# Nanobody recognition of the trigger factor PPIase domain

The target was the FKBP-type PPIase domain of trigger factor from Pseudomonas fluorescens.

Target sequence: EDQLNIDFVGKVDGEAFAGGSAKGTQLVLGSNRMIPGFEDGLVGAKAGEERVLNLEFPADYQNLDLAGKAAEFTVTVNSVSEPKLP

Starting nanobody, numbered sequentially along the chain: QVQLVESGGGLVQPGGSLRLSCVASGFTFDSDPHIRMGWFRQAPGKEREGLSLINTNGGEYTSYSDSVKGRFTISRDNAKNTVYLQMNSLKPEDTAVYYCVAFDAFSISYDGYWGQGTQVTVSS

Predicted complex (target, then binder):
């Protein structure tokens, strides 16, 4: 369960959308808090790496403006941290 | 903790109208620019579907699904921390449990705060 710091830019139909971009986001892989496929697409990523994820918002997604839509995310991995044992 | 309480559901004849209310607590509309609210419904045996959304901060922005556009109107009263859904020209197909949702519109998280729902039944 690596913790990543990432930047990402998401686009629907080639246009950036509100909430689809962020800088310095902390993400724990395996937390399952993000839309399906986002965390899976970052498994094994290394600091400095860029990945392009082609995902689909669930049909029942809470934001009606995005529900069921395909989105492309360009993700930059800024750092990767392993969890420390207590 | 965020809580949403829906009211205003009930039994109505085809062609009738209902107005749903959703009172929010645990946050104040104008205080968090990231929060939007919306209405979903779930009919028996069907997936939950989105109907409308509205922002709670700043200039008014609304959105509607094609299935209800022109018949349903979302609105808000920020002084009462409340969102409304005015439902006109109701059809039997509108029979469902109606849910209010609040969510962070500046996130791609797959979550949200949901009310317990209010039943709307359209039947002669």

All structures and effects on binding described here were computed, not measured.

## Mutant 1: Y110H

The Y110H mutant was predicted to bind about as well as the starting sequence, which remained the parent. In the binder's CDR3 loop, Tyr110 had rested against target Ile35, Pro36, Pro58 and Tyr61 and hydrogen-bonded to Asp60. The smaller histidine lay against target Asn32, Arg33, Met34 and Pro36 and kept the main-chain hydrogen bond to Arg33. One set of contacts apparently compensated for the other.

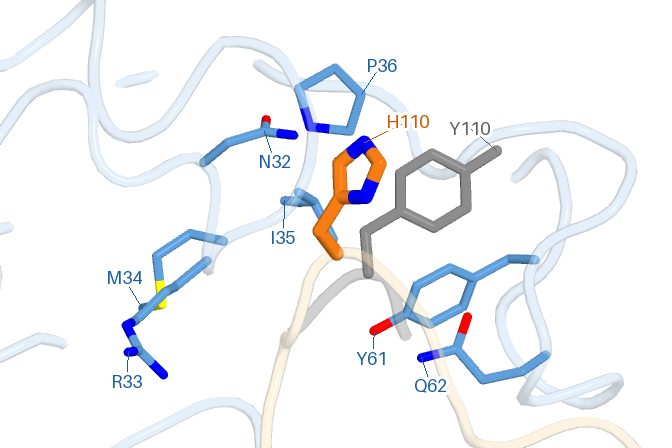
Y110H, with the old side chain in gray, the new one in orange, and target residues including Arg33, Pro36 and Tyr61 in blue. Here and below, any dashes link polar atoms that lie close in one sampled model; only those that persist from model to model count as bonds in the text.

## Mutant 2: V101E

V101E amounted to a large loss in predicted binding. Val101, at the base of CDR3, had only grazed target Gln62, and the mutant could not be placed reliably on the target. So slight a contact hardly explained the loss, although a charge here may have disturbed the loop's support.

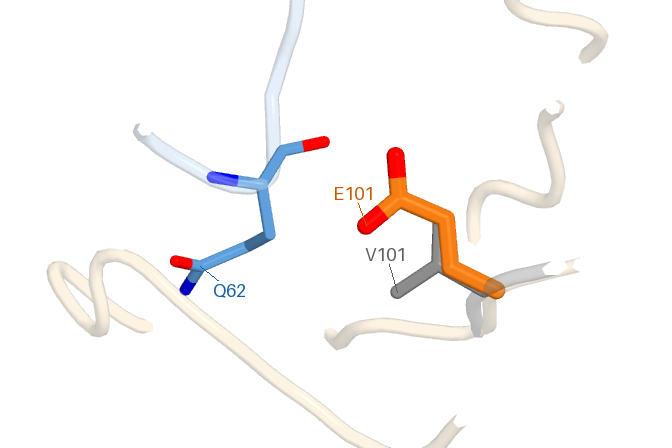
V101E overlaid on the parent's pose, beside target Gln62.

## Mutant 3: S109Y and Y110P

The model suggested that S109Y with Y110P severely hindered recognition, leaving no dependable binding pose. In the parent sequence, the backbone of these CDR3 residues had hydrogen-bonded to target Arg33, Tyr61 and Gln62. Proline lacks an amide hydrogen and tyrosine is far bulkier than serine, so either could have upset this arrangement.

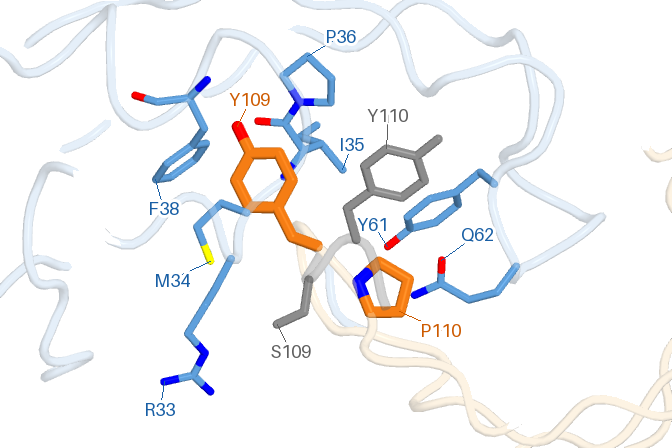
S109Y and Y110P overlaid on the parent's pose, near target Arg33, Tyr61 and Gln62.

## Mutant 4: L53I and Y110L

Carrying L53I and Y110L, the modelled complex appeared more stable, and this mutant became the parent sequence. In CDR2, Ile53 met target Leu64 as leucine had. Binder Leu110 gave up the hydrogen bond to target Asp60, kept the backbone bond to Arg33, and settled against Met34, Ile35 and Tyr61. An aliphatic chain may have suited this largely nonpolar patch, though neither mutation was tested alone.

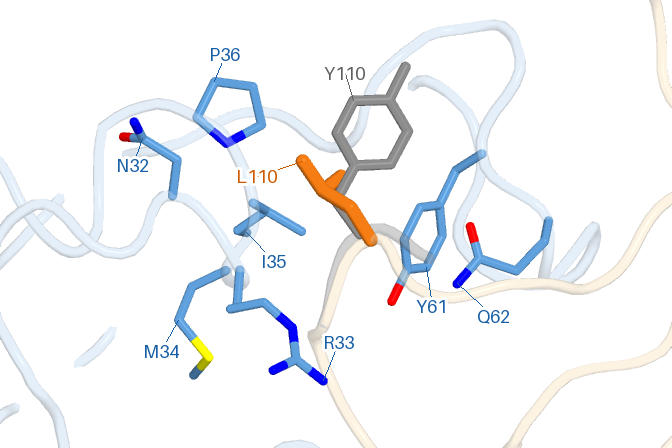
Y110L among target Arg33, Met34, Ile35 and Tyr61.

## Mutant 5: I53T, V101I and F103N

Against its parent, the mutant with I53T, V101I and F103N was predicted to bind far more weakly, and its position on the target was uncertain. Binder Ile53 had contacted target Leu64, while Phe103 in CDR3 had covered target Gln62 and Asn63. Smaller polar replacements plausibly removed useful packing, but added bulk at binder position 101 could also have contributed.

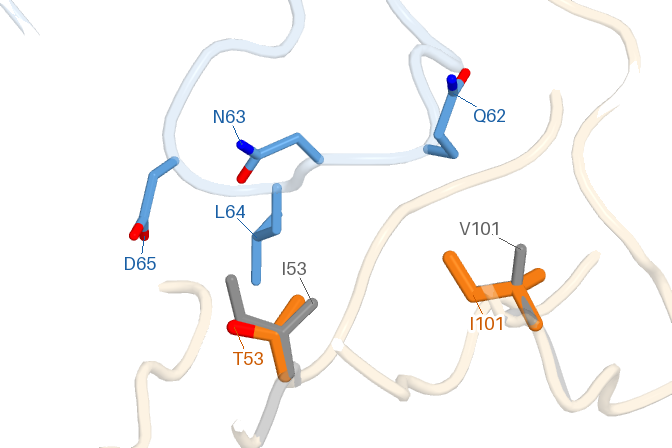
I53T and V101I overlaid on the parent's pose, beside target Gln62 through Asp65.

## Mutant 6: R36N and S109F

R36N with S109F registered as a loss for computed binding. Arg36 in CDR1 had formed a salt bridge with target Asp65, whereas the shorter, neutral asparagine found no lasting partner. Binder Phe109 kept its backbone bonds and added packing against target Arg33 and Met34. Nearby, binder Ile108 traded its backbone bond to target Ile35 for one to Tyr61, and binder Asp111 lost its bond to target Gln62. Either the missing charge or the altered bonding may have outweighed the new packing.

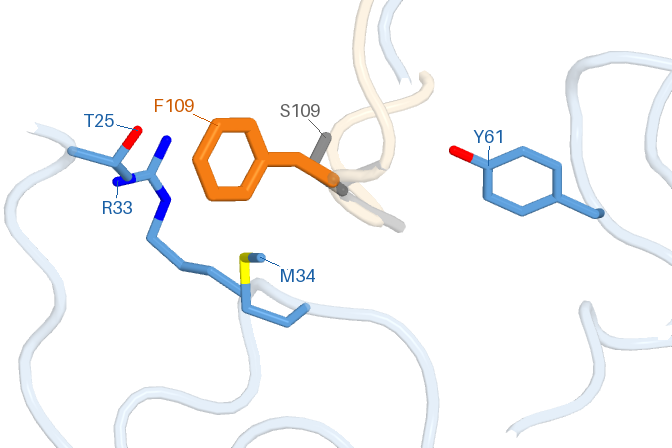
S109F near target Thr25, Arg33, Met34 and Tyr61.

## Mutant 7: I53T, F103S and L110Q

The calculations indicated that I53T, F103S and L110Q together greatly impaired recognition, and no trustworthy pose emerged. The three original side chains had lain against target Leu64, the Gln62 and Asn63 pair, and the patch around Ile35, respectively. Making all three polar probably stripped too much hydrophobic surface from the interface.

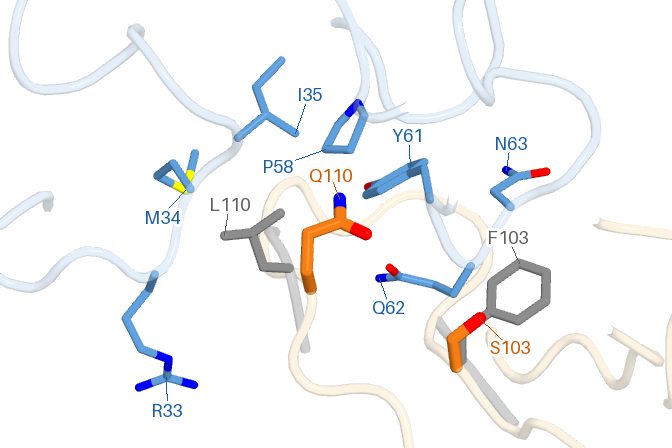
F103S and L110Q overlaid on the parent's pose, near target Ile35, Tyr61, Gln62 and Asn63.

## Mutant 8: F106V, I108L and L110D

With F106V, I108L and L110D, the predicted complex appeared far less stable and had no well-defined geometry. Binder Ile108 had occupied a pocket formed by target Phe8, Phe17, Met34, Phe38, Phe57 and Phe73, and binder Phe106 had leaned on target Ala18. Leucine changed the shape offered to the pocket, valine shortened the reach of position 106, and Asp110 brought charge to a nonpolar patch. Their separate costs could not be assigned.

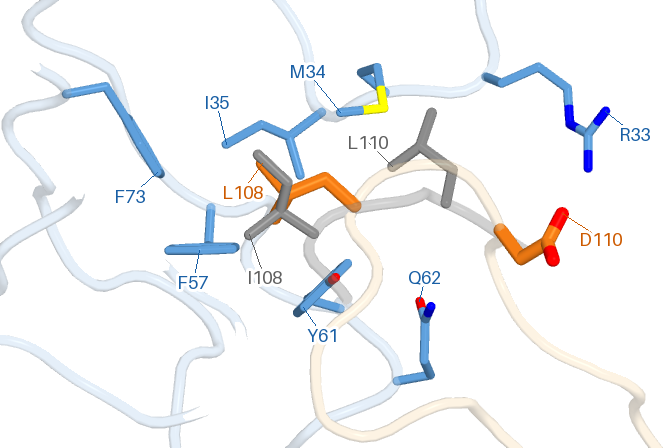
I108L and L110D overlaid on the parent's pose, among target Met34, Ile35, Phe57 and Phe73.

## Mutant 9: I53L, F106Y and L110M

The mutant combining I53L, F106Y and L110M was predicted to bind more tightly and became the parent sequence. The restored Leu53 still met target Leu64, and binder Tyr106 still met target Ala18. Binder Met110 retained the backbone bond to target Arg33 and the contacts with Ile35 and Tyr61, exchanging Met34 for packing against Arg33 and Pro58. Its longer, flexible chain may have fitted this surface better, though the gain belonged to the set and came despite binder Asp111 losing its bond to target Gln62.

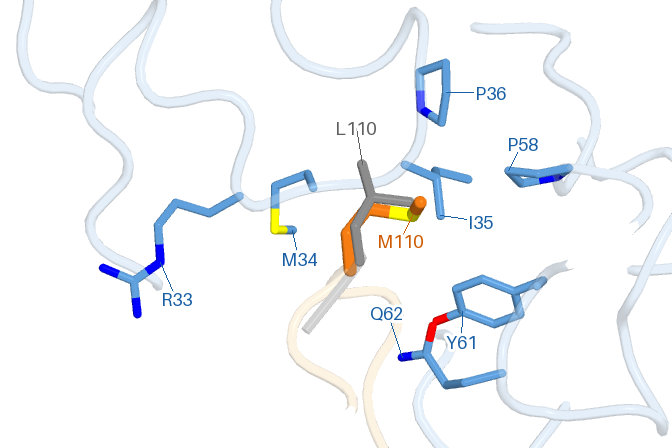
L110M among target Arg33, Ile35, Pro58 and Tyr61.

## Mutant 10: H34D, Y106R and M110P

H34D, Y106R and M110P were jointly a setback for predicted binding. Position 34 in CDR1 made no persistent target contact with either side chain. Binder Arg106 left target Ala18 and merely brushed Gly19. Binder Pro110 lay against target Asn32, Arg33 and Met34 but lacked the backbone bond to Arg33, consistent with its missing amide hydrogen. Binder Ser107 also lost a backbone bond to target Tyr61, and binder Ile108 its contact with target Phe17, suggesting a less well seated loop.

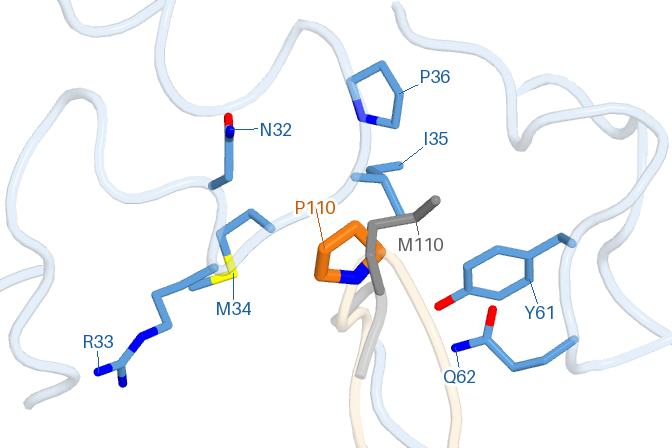
M110P beside target Asn32, Arg33, Met34 and Ile35.

## Mutant 11: G112A

Bearing G112A, the computed complex appeared more stable, and the mutation was carried into the parent sequence. Gly112 in CDR3 had scarcely reached target Gln62, whereas alanine packed against it. Binder Ser109 gained a hydrogen bond to the backbone of target Arg33, and binder Asp111 recovered its bond to target Gln62. Framework Phe40 and Trp114 lost contact with target Tyr61 and Gln62, respectively. The added methyl group may have both filled a small gap and restrained the loop.

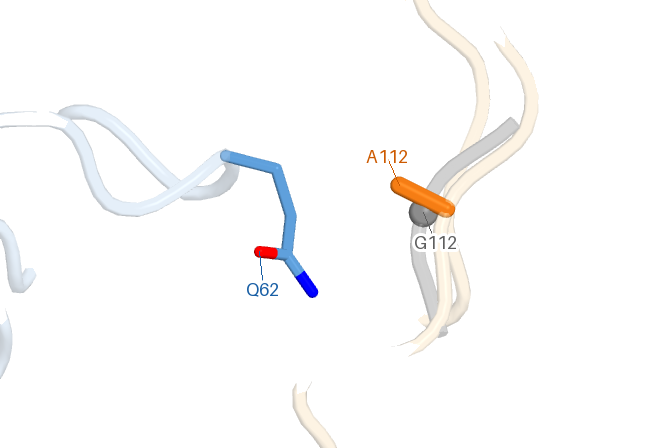
G112A beside target Gln62.

## Mutant 12: Y106R, S107T and M110L

The model suggested that Y106R, S107T and M110L together hindered recognition. Binder Arg106 lost the packing against target Ala18, while Thr107, like serine, only skimmed target Gly19 and Tyr61. Binder Leu110 gained target Arg33 and Met34 as packing partners but lost Pro58. Binder Ile108 added contact with target Ile35, yet the bond from binder Ser109 to target Arg33 disappeared. The new packing apparently failed to offset the losses.

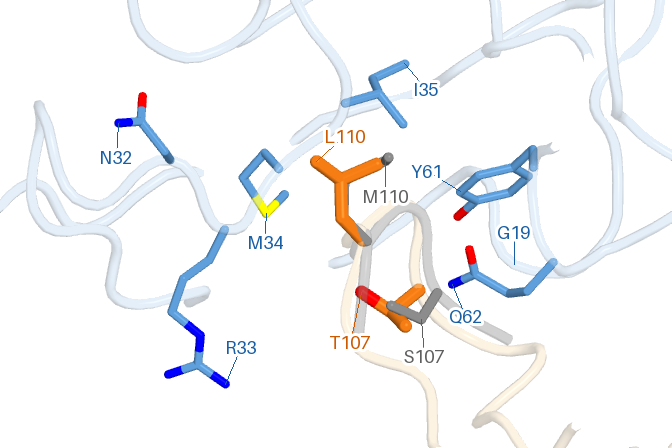
S107T and M110L near target Gly19, Arg33, Ile35 and Tyr61.

## Mutant 13: Y61R and F103Y

Relative to the parent sequence, the mutant with Y61R and F103Y was expected to bind more weakly. The binder's own Tyr61, in CDR2, had hydrogen-bonded to target Asp65, but arginine made no stable contact despite its complementary charge. Binder Tyr103 preserved the packing against target Gln62 and Asn63. The lost hydrogen bond offered one explanation, although a cost from the new hydroxyl could not be excluded.

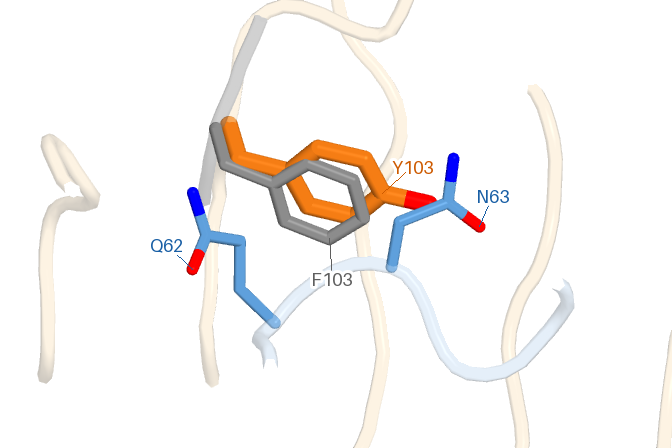
F103Y beside target Gln62 and Asn63.

## Mutant 14: Y106L

Y106L counted as a loss for modelled binding. Leucine kept the contact with target Ala18 and added Gly19, but binder Ser109 no longer bonded to the backbone of target Arg33. The aromatic ring may have helped to position the loop in a way that leucine could not.

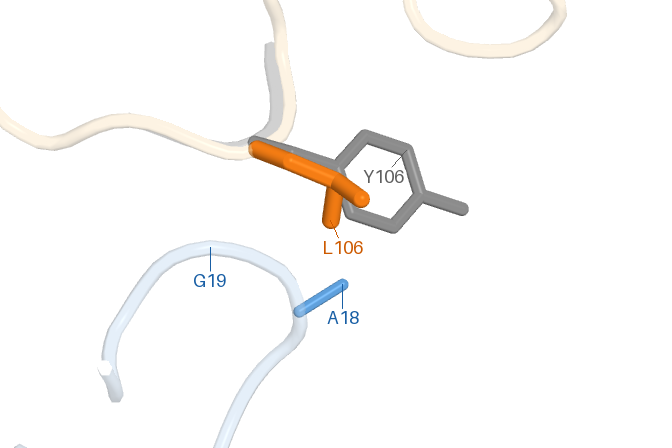
Y106L beside target Ala18 and Gly19.

## Mutant 15: S107Y

The calculations suggested that S107Y strongly hindered recognition. Binder Ser107 had made only glancing contact with target Gly19 and Tyr61. Its replacement formed a backbone hydrogen bond to target Tyr61, and binder Leu53 gained contact with target Asn63. These contacts did not explain the result, though a large ring may have been awkward beside the pocket-filling Ile108.

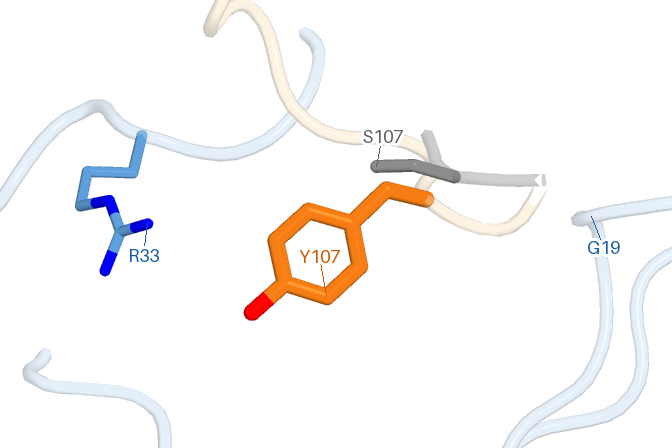
S107Y near target Gly19 and Arg33.

## Mutant 16: Y106R

Carrying Y106R alone, the predicted complex appeared less stable than that of the parent sequence. Arginine still reached target Ala18, but the bond from binder Ser109 to target Arg33 was again lost. Since both leucine and arginine fell short of tyrosine, ring shape probably mattered more than simple contact. This mutation may also have accounted for some of the loss in mutant 12.

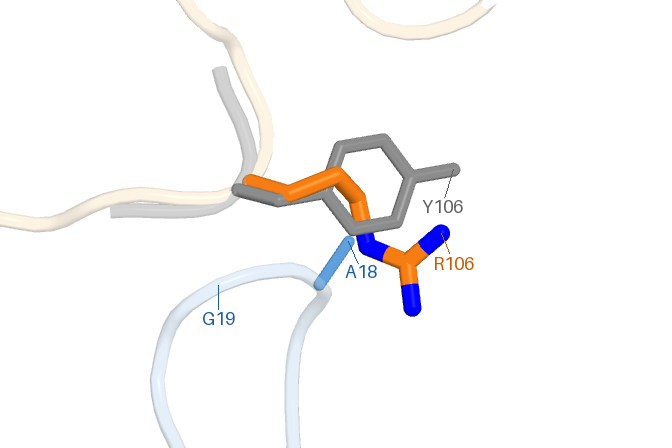
Y106R beside target Ala18 and Gly19.

## What the predictions favored

Mutant 11 was the best design overall, with far better predicted binding than the start. It carried F106Y, Y110M and G112A, position 53 having returned to leucine.

Final sequence: QVQLVESGGGLVQPGGSLRLSCVASGFTFDSDPHIRMGWFRQAPGKEREGLSLINTNGGEYTSYSDSVKGRFTISRDNAKNTVYLQMNSLKPEDTAVYYCVAFDAYSISMDAYWGQGTQVTVSS

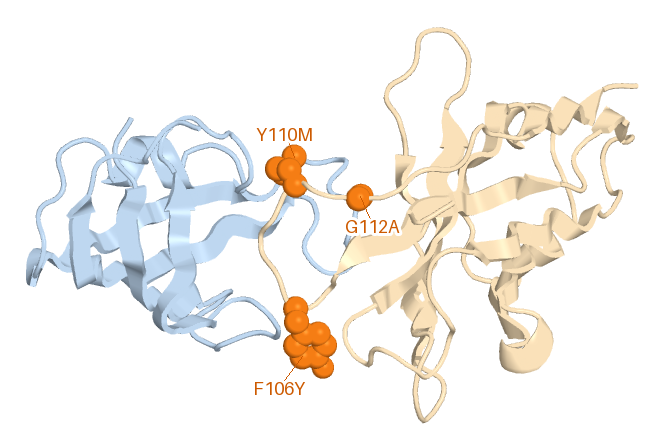
The final complex, with the target in pale blue, the binder in pale orange and side chains that differ from the start as orange spheres.

The predictions favored a CDR3 that placed hydrophobic Ile108 in the target's phenylalanine-rich pocket and held it there with backbone hydrogen bonds to target Arg33, Ile35, Tyr61 and Gln62. Around this anchor, they favored an aromatic ring at binder position 106, small serines at 107 and 109, and alanine at 112. Position 110 accepted several side chains, with flexible, nonpolar methionine in the best combination.

Binder Phe103 and Leu53 supplied nonpolar packing along target Gln62 to Leu64. Binder Tyr61 and Ser63 offered hydroxyls to target Asp65, and framework Arg48 paired with target Asp60.

The clearest things to avoid were glutamate at binder position 101, tyrosine at 107, and leucine or arginine at 106. On the weaker evidence of combined mutations, the predictions also disfavored proline or aspartate at 110, bulky rings at 109, small polar residues at 53 and 103, and removal of the binder's partners for target Asp65.